The target is a bacterial protein annotated as aspartate ammonia-lyase, and the sequence shown may be just one domain of it.

Target sequence: MELSKSQIGKCGEFLVQYRLLLCGIESAPMTTDTGVDLVAYSPKDGEARTIQVKTNHKAKPGGGSGKSALDWWLRKDSPAELVAFVDLSSEKVWLMTHSEVEQFAQQRSGSRLHLYMYTDPTARPRKKDRLSHQWEFNRFLLENYVHITFSIQAAIKTNQPAKFYKTGA

The site is mostly a surface of strands, carrying the target's W73, Q107, H114, Y116 and Y118. Beside it runs a glycine-rich stretch from G62 to S65, and several lysines and arginines lie around it. The starting design is an 83-residue helical minibinder that meets this site mainly through its fourth helix and the start of its fifth.

Starting design: EEDVEELIEEHFDEFMEVLDETAKEKGLNAEEVKKGFSKAMKKLKKNGDGDPDDSESQIQFFLDEYDIDFEELMKEFKKKLKK

This is the structural model for those sequences.
């Protein structure tokens, strides 16, 4: 049985929500397609973040060499603060800020960023000073990175006043 | 959004000229790069499902193996098409 693109995308969203909850972070899906798939809330930080989820079912042979890789496209004007990249076959989730995707995407096409990760350890990209292999993105695995994304975003956003009014007045 | 595979096929000679120039500028063996690209495009036609995003991904993967920037290459390609 073959899953639809819509079913694959929903599976990715469920996996992200599951992994967020294992990290103590609540989340809810958006009602309509706004370019944001989830809103995540950290009770510990008192902050919310918007997440776009990009899902790949599995790695495919890529490039001229045919080495296995995962890839995802992100619009440069995506409204989400964070992007979750999902590989369903390995059930791995990487979480990156929008600006980190702009920094680390290996190729671009007009209004879009192209991020990829080689899963074949024998891949030998010519450019050595750039992240290319899946394991080079391990620091962005959701369980490693998510609490940092709430800390970074809290300094930029003050749309939750809980910190300001709680102190006993 | 444009279908990159279709555009390249419609103007294949012009694209291959730009690819040749770019490869030489980067110190690559231009004939090997062009041969590899032709092979990659043939595989796309055989294995493709007609999804422009999948075909563009494969083209960008090929170019990245040679450290060739897709956006810069397409800019030069489109410039040549205006002539």
């Amino acid at each position: 049985m073959e899953l639809s693109k819509s079913q694959i995308g929903k599976c990715g969203e469920f996996l992200v929500q599951y992994r967020l909850l294992l990290c103590g972070i609540e989340s809810a899906p958006m009602t309509t397609d706004t370019g944001v798939d989830l809103v995540a809330y950290s009770p510990k930080d008192g902050e919310a973040r918007t997440i776009q989820v990009k899902t790949n079912h599995k790695a495919k042979p890529g490039g001229g060499s045919g080495k296995s890789a995962l890839d995802w496209w992100l619009r440069k004007d995506s409204p989400a603060e964070l992007v979750a990249f999902v590989d369903l076959s390995s059930e791995k989730v990487w979480l990156m800020t929008h600006s980190e995707v702009e920094q680390f995407a290996q190729q671009r096409s007009g209004s879009r960023l192209h991020l990829y990760m080689y899963t074949d350890p024998t891949a030998r990209p010519r450019k050595k000073d750039r992240l290319s292999h899946q394991w080079e993105f391990n620091r962005f695995l959701l369980e490693n990175y998510v609490h940092i994304t709430f800390s970074i975003q809290a300094a930029i956003k003050t749309n939750q006043p809980a910190k300001f009014y709680k102190t006993g007045a | 959004e444009e279908d990159v595979e279709e555009l390249i096929e419609e103007h294949f000679d012009e694209f291959m000229e730009v690819l040749d120039e770019t490869a030489k500028e980067k110190g690559l063996n231009a004939e090997e790069v062009k041969k590899g690209f032709s092979k990659a495009m043939k595989k796309l036609k055989k294995n493709g499902d007609g999804d422009p995003d999948d075909s563009e991904s494969q083209i960008q993967f090929f170019l990245d193996e040679y450290d060739i920037d897709f956006e810069e290459l397409m800019k030069e390609f489109k410039k040549k098409l205006k002539k």

All structures and binding outcomes here come from a structure prediction model, and none is measured in an assay. Each variant is built on and compared with the reference, the best design up to that point.

## Lysine at 65

What does E65→K do in the binder's fourth helix?

Prediction: The variant scores below the starting design. The binder's E65 lies along the target's G63, G64 and S65, hydrogen bonding to S65 and, through its own backbone, to R126. Lysine keeps only a contact with S65. A carboxylate can accept hydrogen bonds from backbone NH groups and lysine's amine cannot, which may explain the drop.

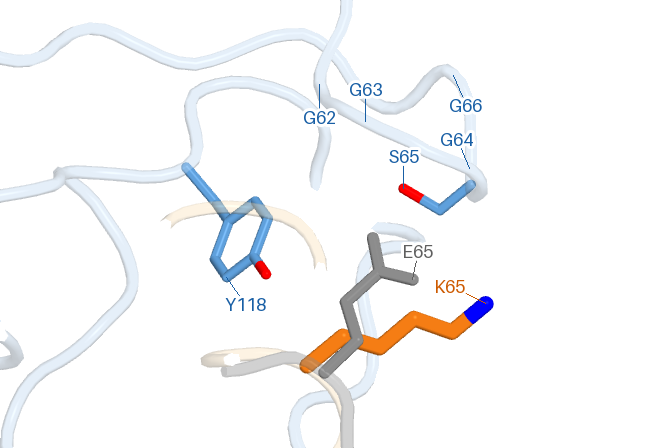
E65→K beside the target's G62 to G66 and Y118, with the old side chain in gray, the new one in orange and target residues in blue. Each close-up shows one of several predicted models, with close polar atoms joined by dashes; the description keeps to bonds found in a majority of the models.

## Threonine at 70

How does F70→T fare at the start of the fifth helix?

Prediction: Predicted affinity decreases. The binder's F70 rests against the target's S109 while its backbone hydrogen bonds to Q107. Threonine keeps that bond and also bonds to Q107 through its side chain, but loses S109. The polar gain apparently does not make up for the ring.

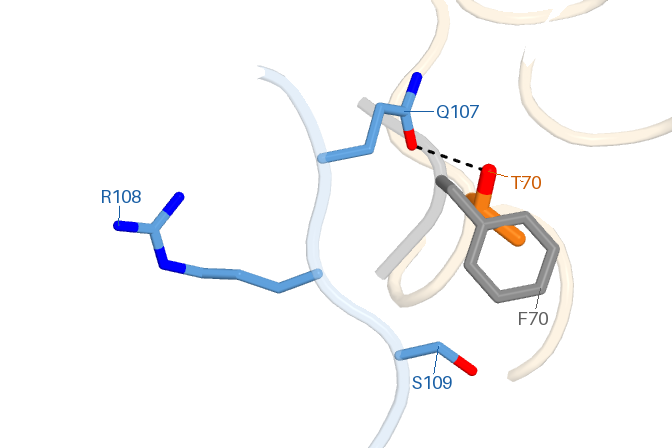
F70→T with the target's Q107, R108 and S109.

## Leucine at 70

What about F70→L, which keeps the position hydrophobic?

Prediction: This swap is predicted to destabilize the complex. Leucine only grazes the target's Q107, losing both the backbone hydrogen bond and the S109 contact, although the binder's F61 now reaches the target's Y118. Hydrophobicity alone seems insufficient at 70.

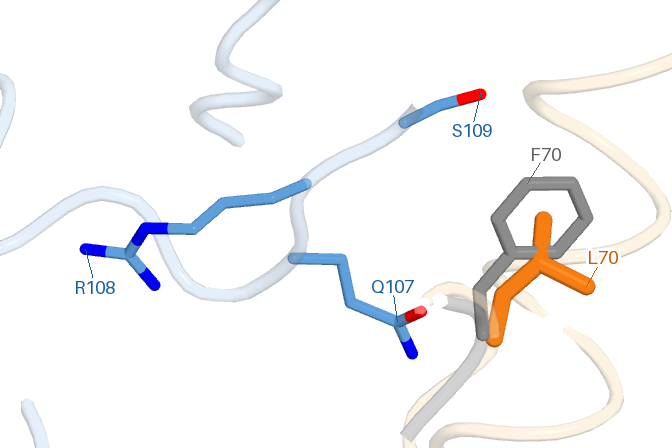
F70→L with the target's Q107, R108 and S109.

## Positions 56 and 58

What happens with E56→K/Q58→M in the fourth helix?

Prediction: The variant scores far below the reference, and the model cannot place it reliably on the target. In the reference, the binder's E56 touches the target's W73, hydrogen bonds to S109 and forms a salt bridge with R112. The binder's Q58 bonds to the target's backbone at P61 and G63. Lysine could repel R112, and methionine lacks glutamine's amide, so either swap or both may be responsible.

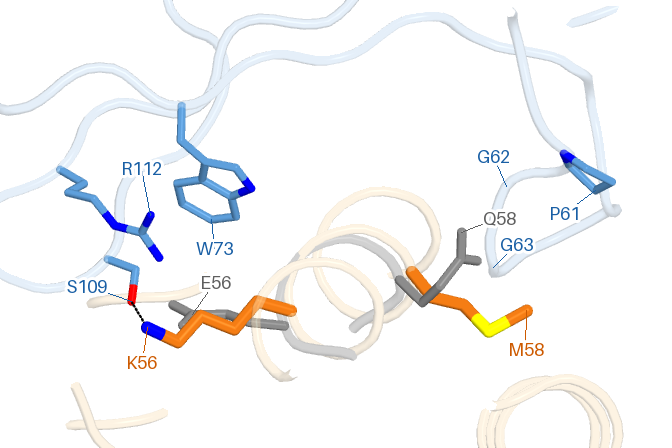
E56→K/Q58→M with the target's P61 to G63, W73, S109 and R112.

## Methionine at 61

How does F61→M affect the middle of the interface?

Prediction: Predicted affinity increases, and this variant becomes the reference. The binder's F61 sits against the target's G62, G63, A69, D71 and Y116. Methionine keeps G62 and Y116, gives up the others and reaches Y118. Meanwhile the binder's S57 trades its hydrogen bond to the target's W73 for one to H114. A flexible side chain may settle against the tyrosines more easily than a rigid ring.

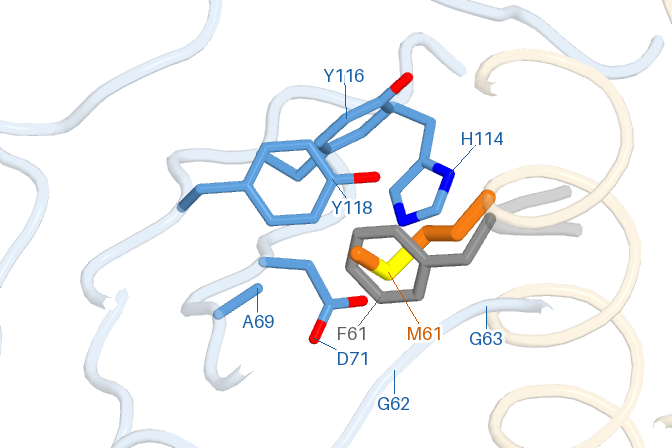
F61→M with the target's G62, G63, A69, D71, H114, Y116 and Y118.

## Positions 32 and 65

With M61 in place, what is the effect of E32→F/E65→K?

Prediction: The pair is predicted to be damaging. In the third helix, the binder's E32 only brushes the target's R126, and phenylalanine makes no lasting contact. K65 loses glutamate's hydrogen bonds to the target's G64, S65, Y118 and R126, and the binder's F62 leaves the target's G64. Position 65 is the likelier cause, since lysine there also lowers the score alone.

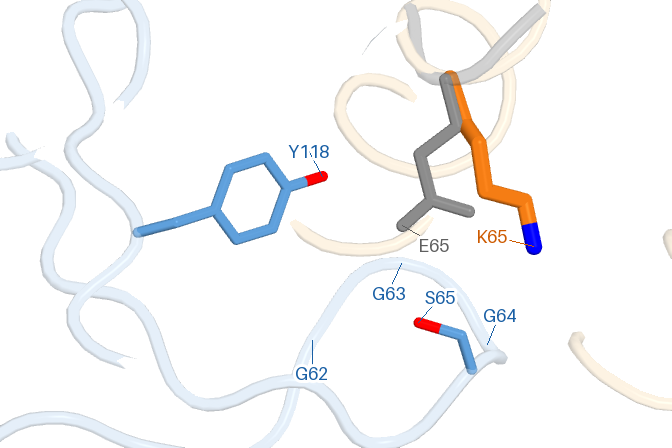
E65→K with the target's G62 to S65 and Y118.

## Leucine at 70 with M61

How does F70→L fare in the reference carrying M61?

Prediction: Predicted affinity decreases sharply. Leucine again gives up the target's S109 and the backbone bond to Q107. The binder's neighboring E71 also loses its hydrogen bond to the target's G110 backbone, while S57 regains its bond to the target's W73. The contacts do not clearly explain why the penalty is larger this time.

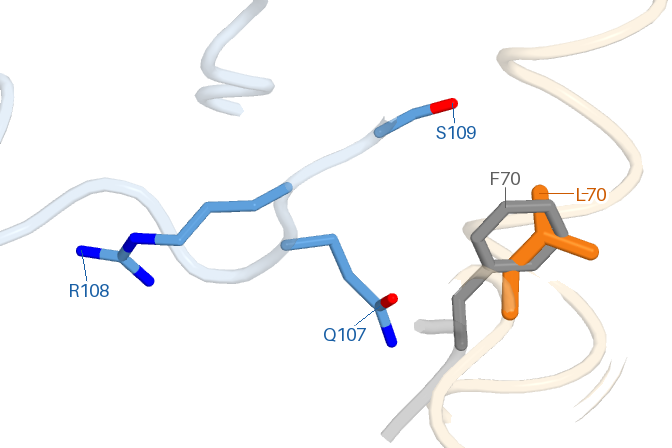
F70→L, in the M61 design, with the target's Q107, R108 and S109.

## Positions 57 and 69

What comes of S57→H/D69→I?

Prediction: The variant scores below the reference. The binder's S57 hydrogen bonds to the target's D71 and H114. Histidine bonds to D71 and W73 and presses against these, W72 and H114. Position 69, in a loop, only grazes the target's Q107 with either residue.

Elsewhere, the binder's M61 gains the target's A69 and D67 pairs with the target's K127, but Q58 loses its bond to the target's P61 and E65 fits less closely against the target's S65. The bulkier histidine may nudge the helix, though neither swap is isolated.

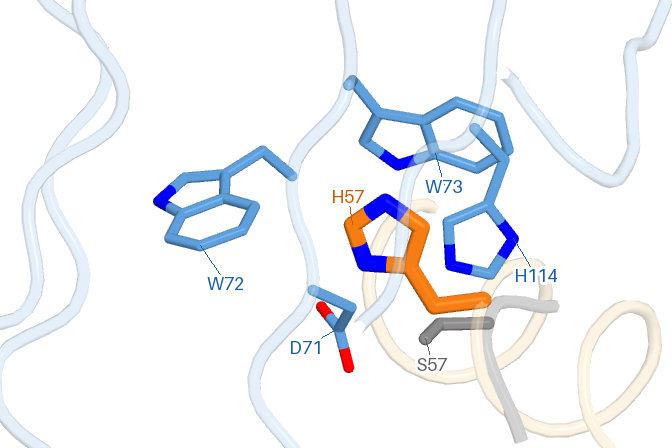
S57→H with the target's D71, W72, W73 and H114.

## Positions 58 and 70

What does the model make of Q58→L/F70→I?

Prediction: These swaps are predicted to destabilize the complex greatly, and no dependable binding arrangement emerges. Leucine cannot reproduce the side-chain hydrogen bonds from the binder's Q58 to the target's P61 and G63 backbone. Isoleucine removes the ring that meets the target's S109. Both changes could plausibly contribute.

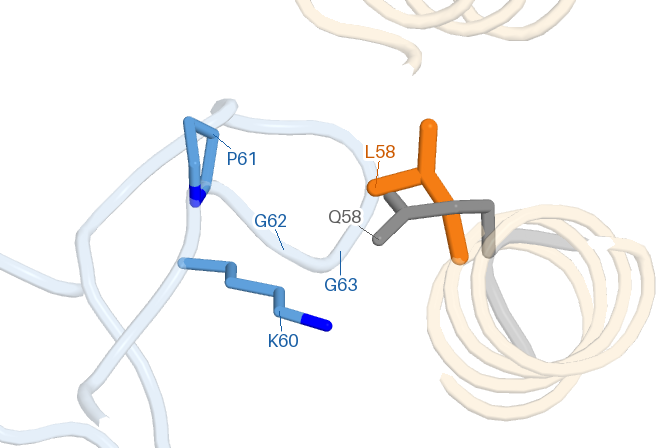
Q58→L with the target's K60, P61, G62 and G63.

## Positions 58 and 68

How does Q58→V/I68→T compare with the reference?

Prediction: It scores below. Valine loses the bonds to the target's P61 and G63 and only skims G63, which the binder's E65 also stops touching. T68, in the binder's loop, keeps isoleucine's backbone bond to the target's Q107, and the binder's D67 gains a salt bridge with the target's K127. The lost amide at 58 looks the more probable cause, but is not tested alone.

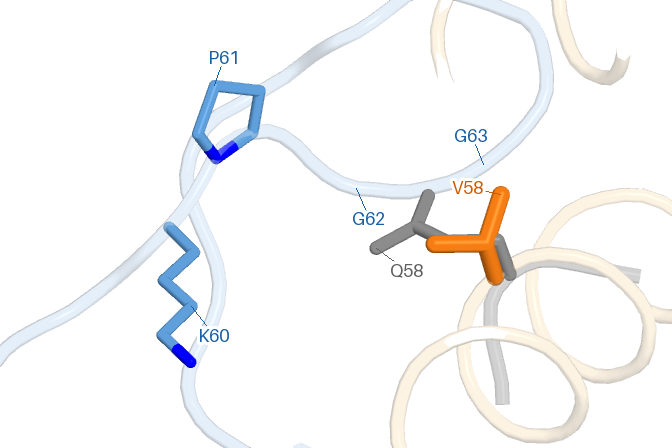
Q58→V with the target's K60, P61, G62 and G63.

## Serine at 69

What follows from D69→S in the loop between the fourth and fifth helices?

Prediction: The swap is predicted to be advantageous and joins M61 in the reference. Serine, like aspartate, makes only glancing contact with the target's Q107, and the binder's E71 loses its bond to the target's G110 backbone. These contacts do not account for the gain.

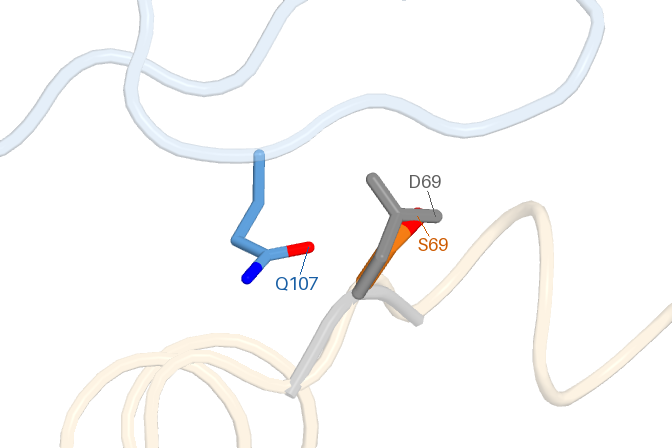
D69→S with the target's Q107.

## Positions 64 and 67

What do D64→E/D67→Q do at the end of the fourth helix?

Prediction: Predicted affinity decreases. The binder's D64 hydrogen bonds to the target's Q107 and Y116 and forms a salt bridge with R130. The longer glutamate keeps its links to Q107 and R130 and reaches Q106, but loses the Y116 bond. Neutral Q67 still touches the target's K127 but lacks aspartate's salt bridge to R130. The binder's M61 also leaves the target's Y118. Length at 64, charge at 67 or both may matter.

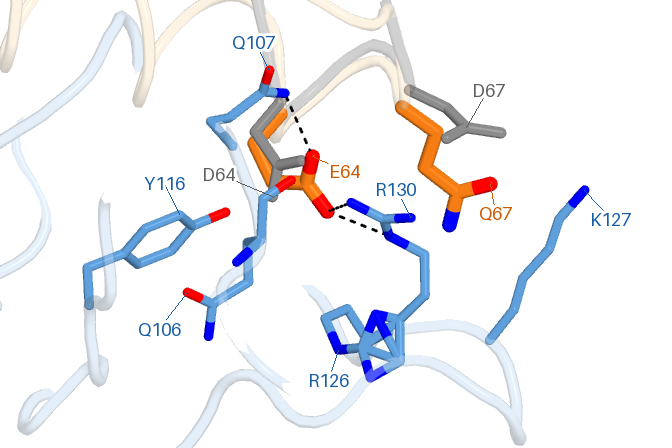
D64→E/D67→Q with the target's Q106, Q107, Y116, R126, K127 and R130.

## Positions 5 and 60

How does the complex respond to E5→H/Q60→S?

Prediction: The variant scores above the reference and replaces it. Position 5, in the binder's first helix, has no persistent target contact before or after. S60 retains glutamine's contacts with the target's W73, Q107 and H114, including the H114 hydrogen bond, and adds a bond from its backbone to Q107.

Around it, the binder's S57 switches from the target's H114 to W73, M61 gains the target's A69, and E65 bonds through its backbone to the target's R126. The binder's D64 and L28 lose, respectively, a bond to Q107 and a contact with R126. A smaller residue at 60 may let the helix seat better, although H5 could also contribute.

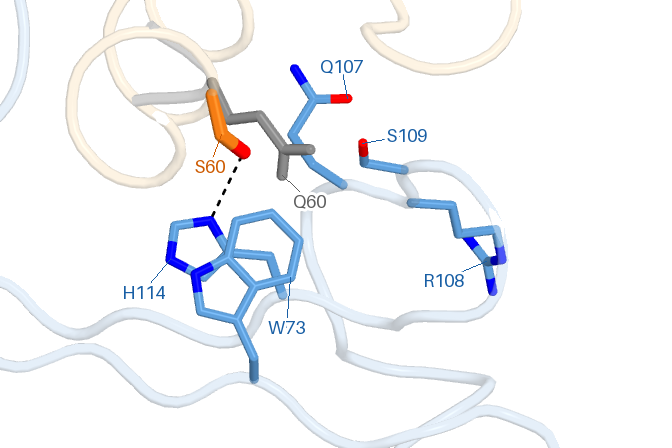
Q60→S with the target's W73, Q107, R108, S109 and H114.

## Positions 64 and 65

What is the result of D64→N/E65→K?

Prediction: Together they are predicted to be damaging. The binder's N64 keeps the hydrogen bond to the target's Y116 but, being neutral, loses the R130 salt bridge. K65 loses the side-chain bonds to the target's G64, S65 and Y118. The binder's L28 and D67 gain contact with the target's R126, apparently too little to offset the missing carboxylates.

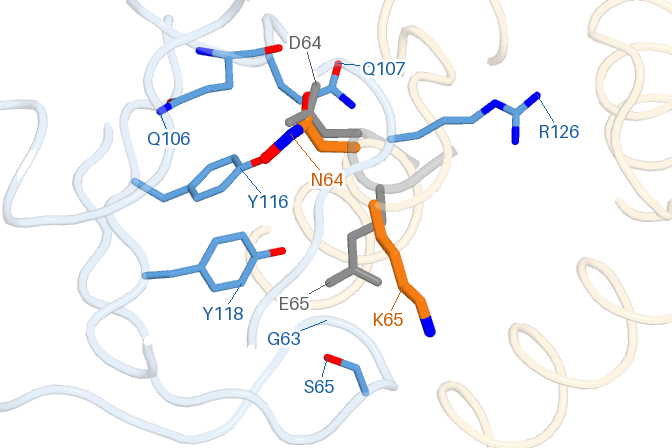
D64→N/E65→K with the target's G63, S65, Q106, Q107, Y116, Y118 and R126.

## Positions 65 and 71

Where does E65→S/E71→K leave the design?

Prediction: It scores below the reference. Serine at 65 keeps only its backbone bond to the target's R126, probably being too short to reach the glycine-rich loop. The binder's K71 still holds the target's R108, but a salt bridge with K76 becomes a meeting of like charges. The binder's S60 and F70 also loosen against the target's Q107, and M61 leaves the target's G62. Either swap could be costly.

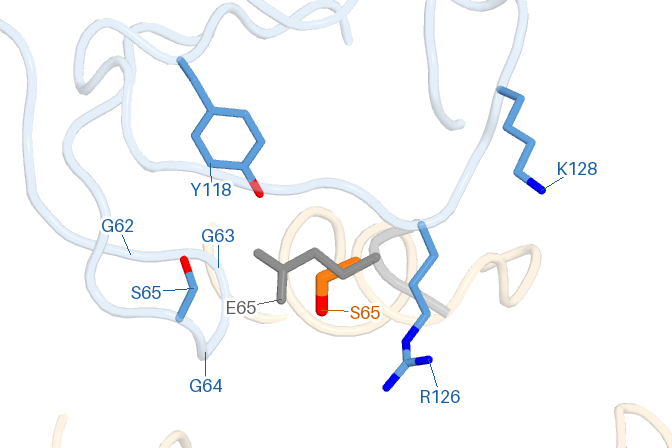
E65→S with the target's G62 to S65, Y118, R126 and K128.

## Proline at 65

What does E65→P do on its own?

Prediction: The swap is predicted to destabilize the complex. Proline retains none of glutamate's contacts, and its missing backbone NH may also disturb the helix. The binder's M61 gains the target's H114, while F70 no longer rests against the target's Q107. As with lysine and serine, losing the carboxylate's hydrogen bonds is a plausible cause.

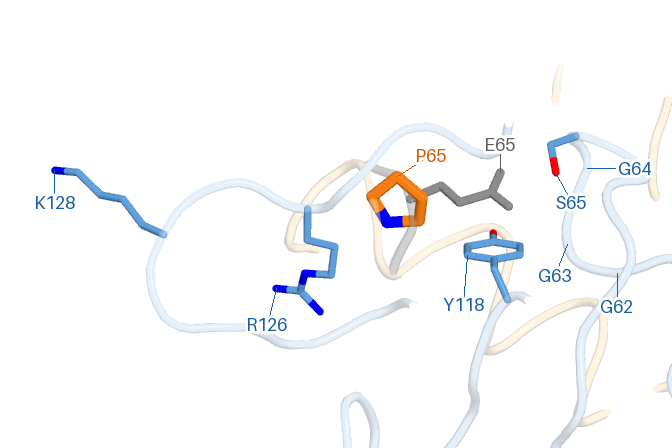
E65→P with the target's G62 to S65, Y118, R126 and K128.

## What this target wants

The best design overall carries E5→H/Q60→S/F61→M/D69→S. It scores far above the starting design, and its predicted interface is confident.

Final design: EEDVHELIEEHFDEFMEVLDETAKEKGLNAEEVKKGFSKAMKKLKKNGDGDPDDSESQISMFLDEYDISFEELMKEFKKKLKK

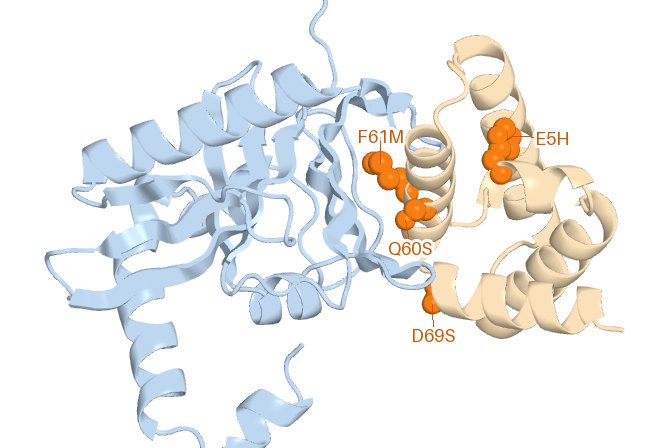
The whole final complex, with the target in pale blue, the binder in pale orange and side chains that differ from the start as orange spheres.

At the center of the fourth helix, the predictions favor flexible methionine at 61 against the target's Y116 and Y118. They also favor small hydroxyl side chains at 57 and 60 near the target's W73, though the evidence for both comes from paired swaps. At 70 they prefer phenylalanine, lying against the target's W73, Q107 and S109. Serine is favored over aspartate at 69, for no clear structural reason.

The target's glycine-rich stretch appears to want hydrogen bonding partners, supplied by the binder's Q58 and E65. Around the rim, acidic binder residues meet basic target ones: D51 with K5, D53 and E56 with R112, D54 with K60, D64 and D67 with R130, and E71 with K76. The first, D51, is untested, as are D53 and D54.

The predictions argue most directly against replacing the binder's E65 or F70. Paired swaps also caution against hydrophobic residues at 58, lysine at 56 or 71, and changing the aspartates at 64 and 67.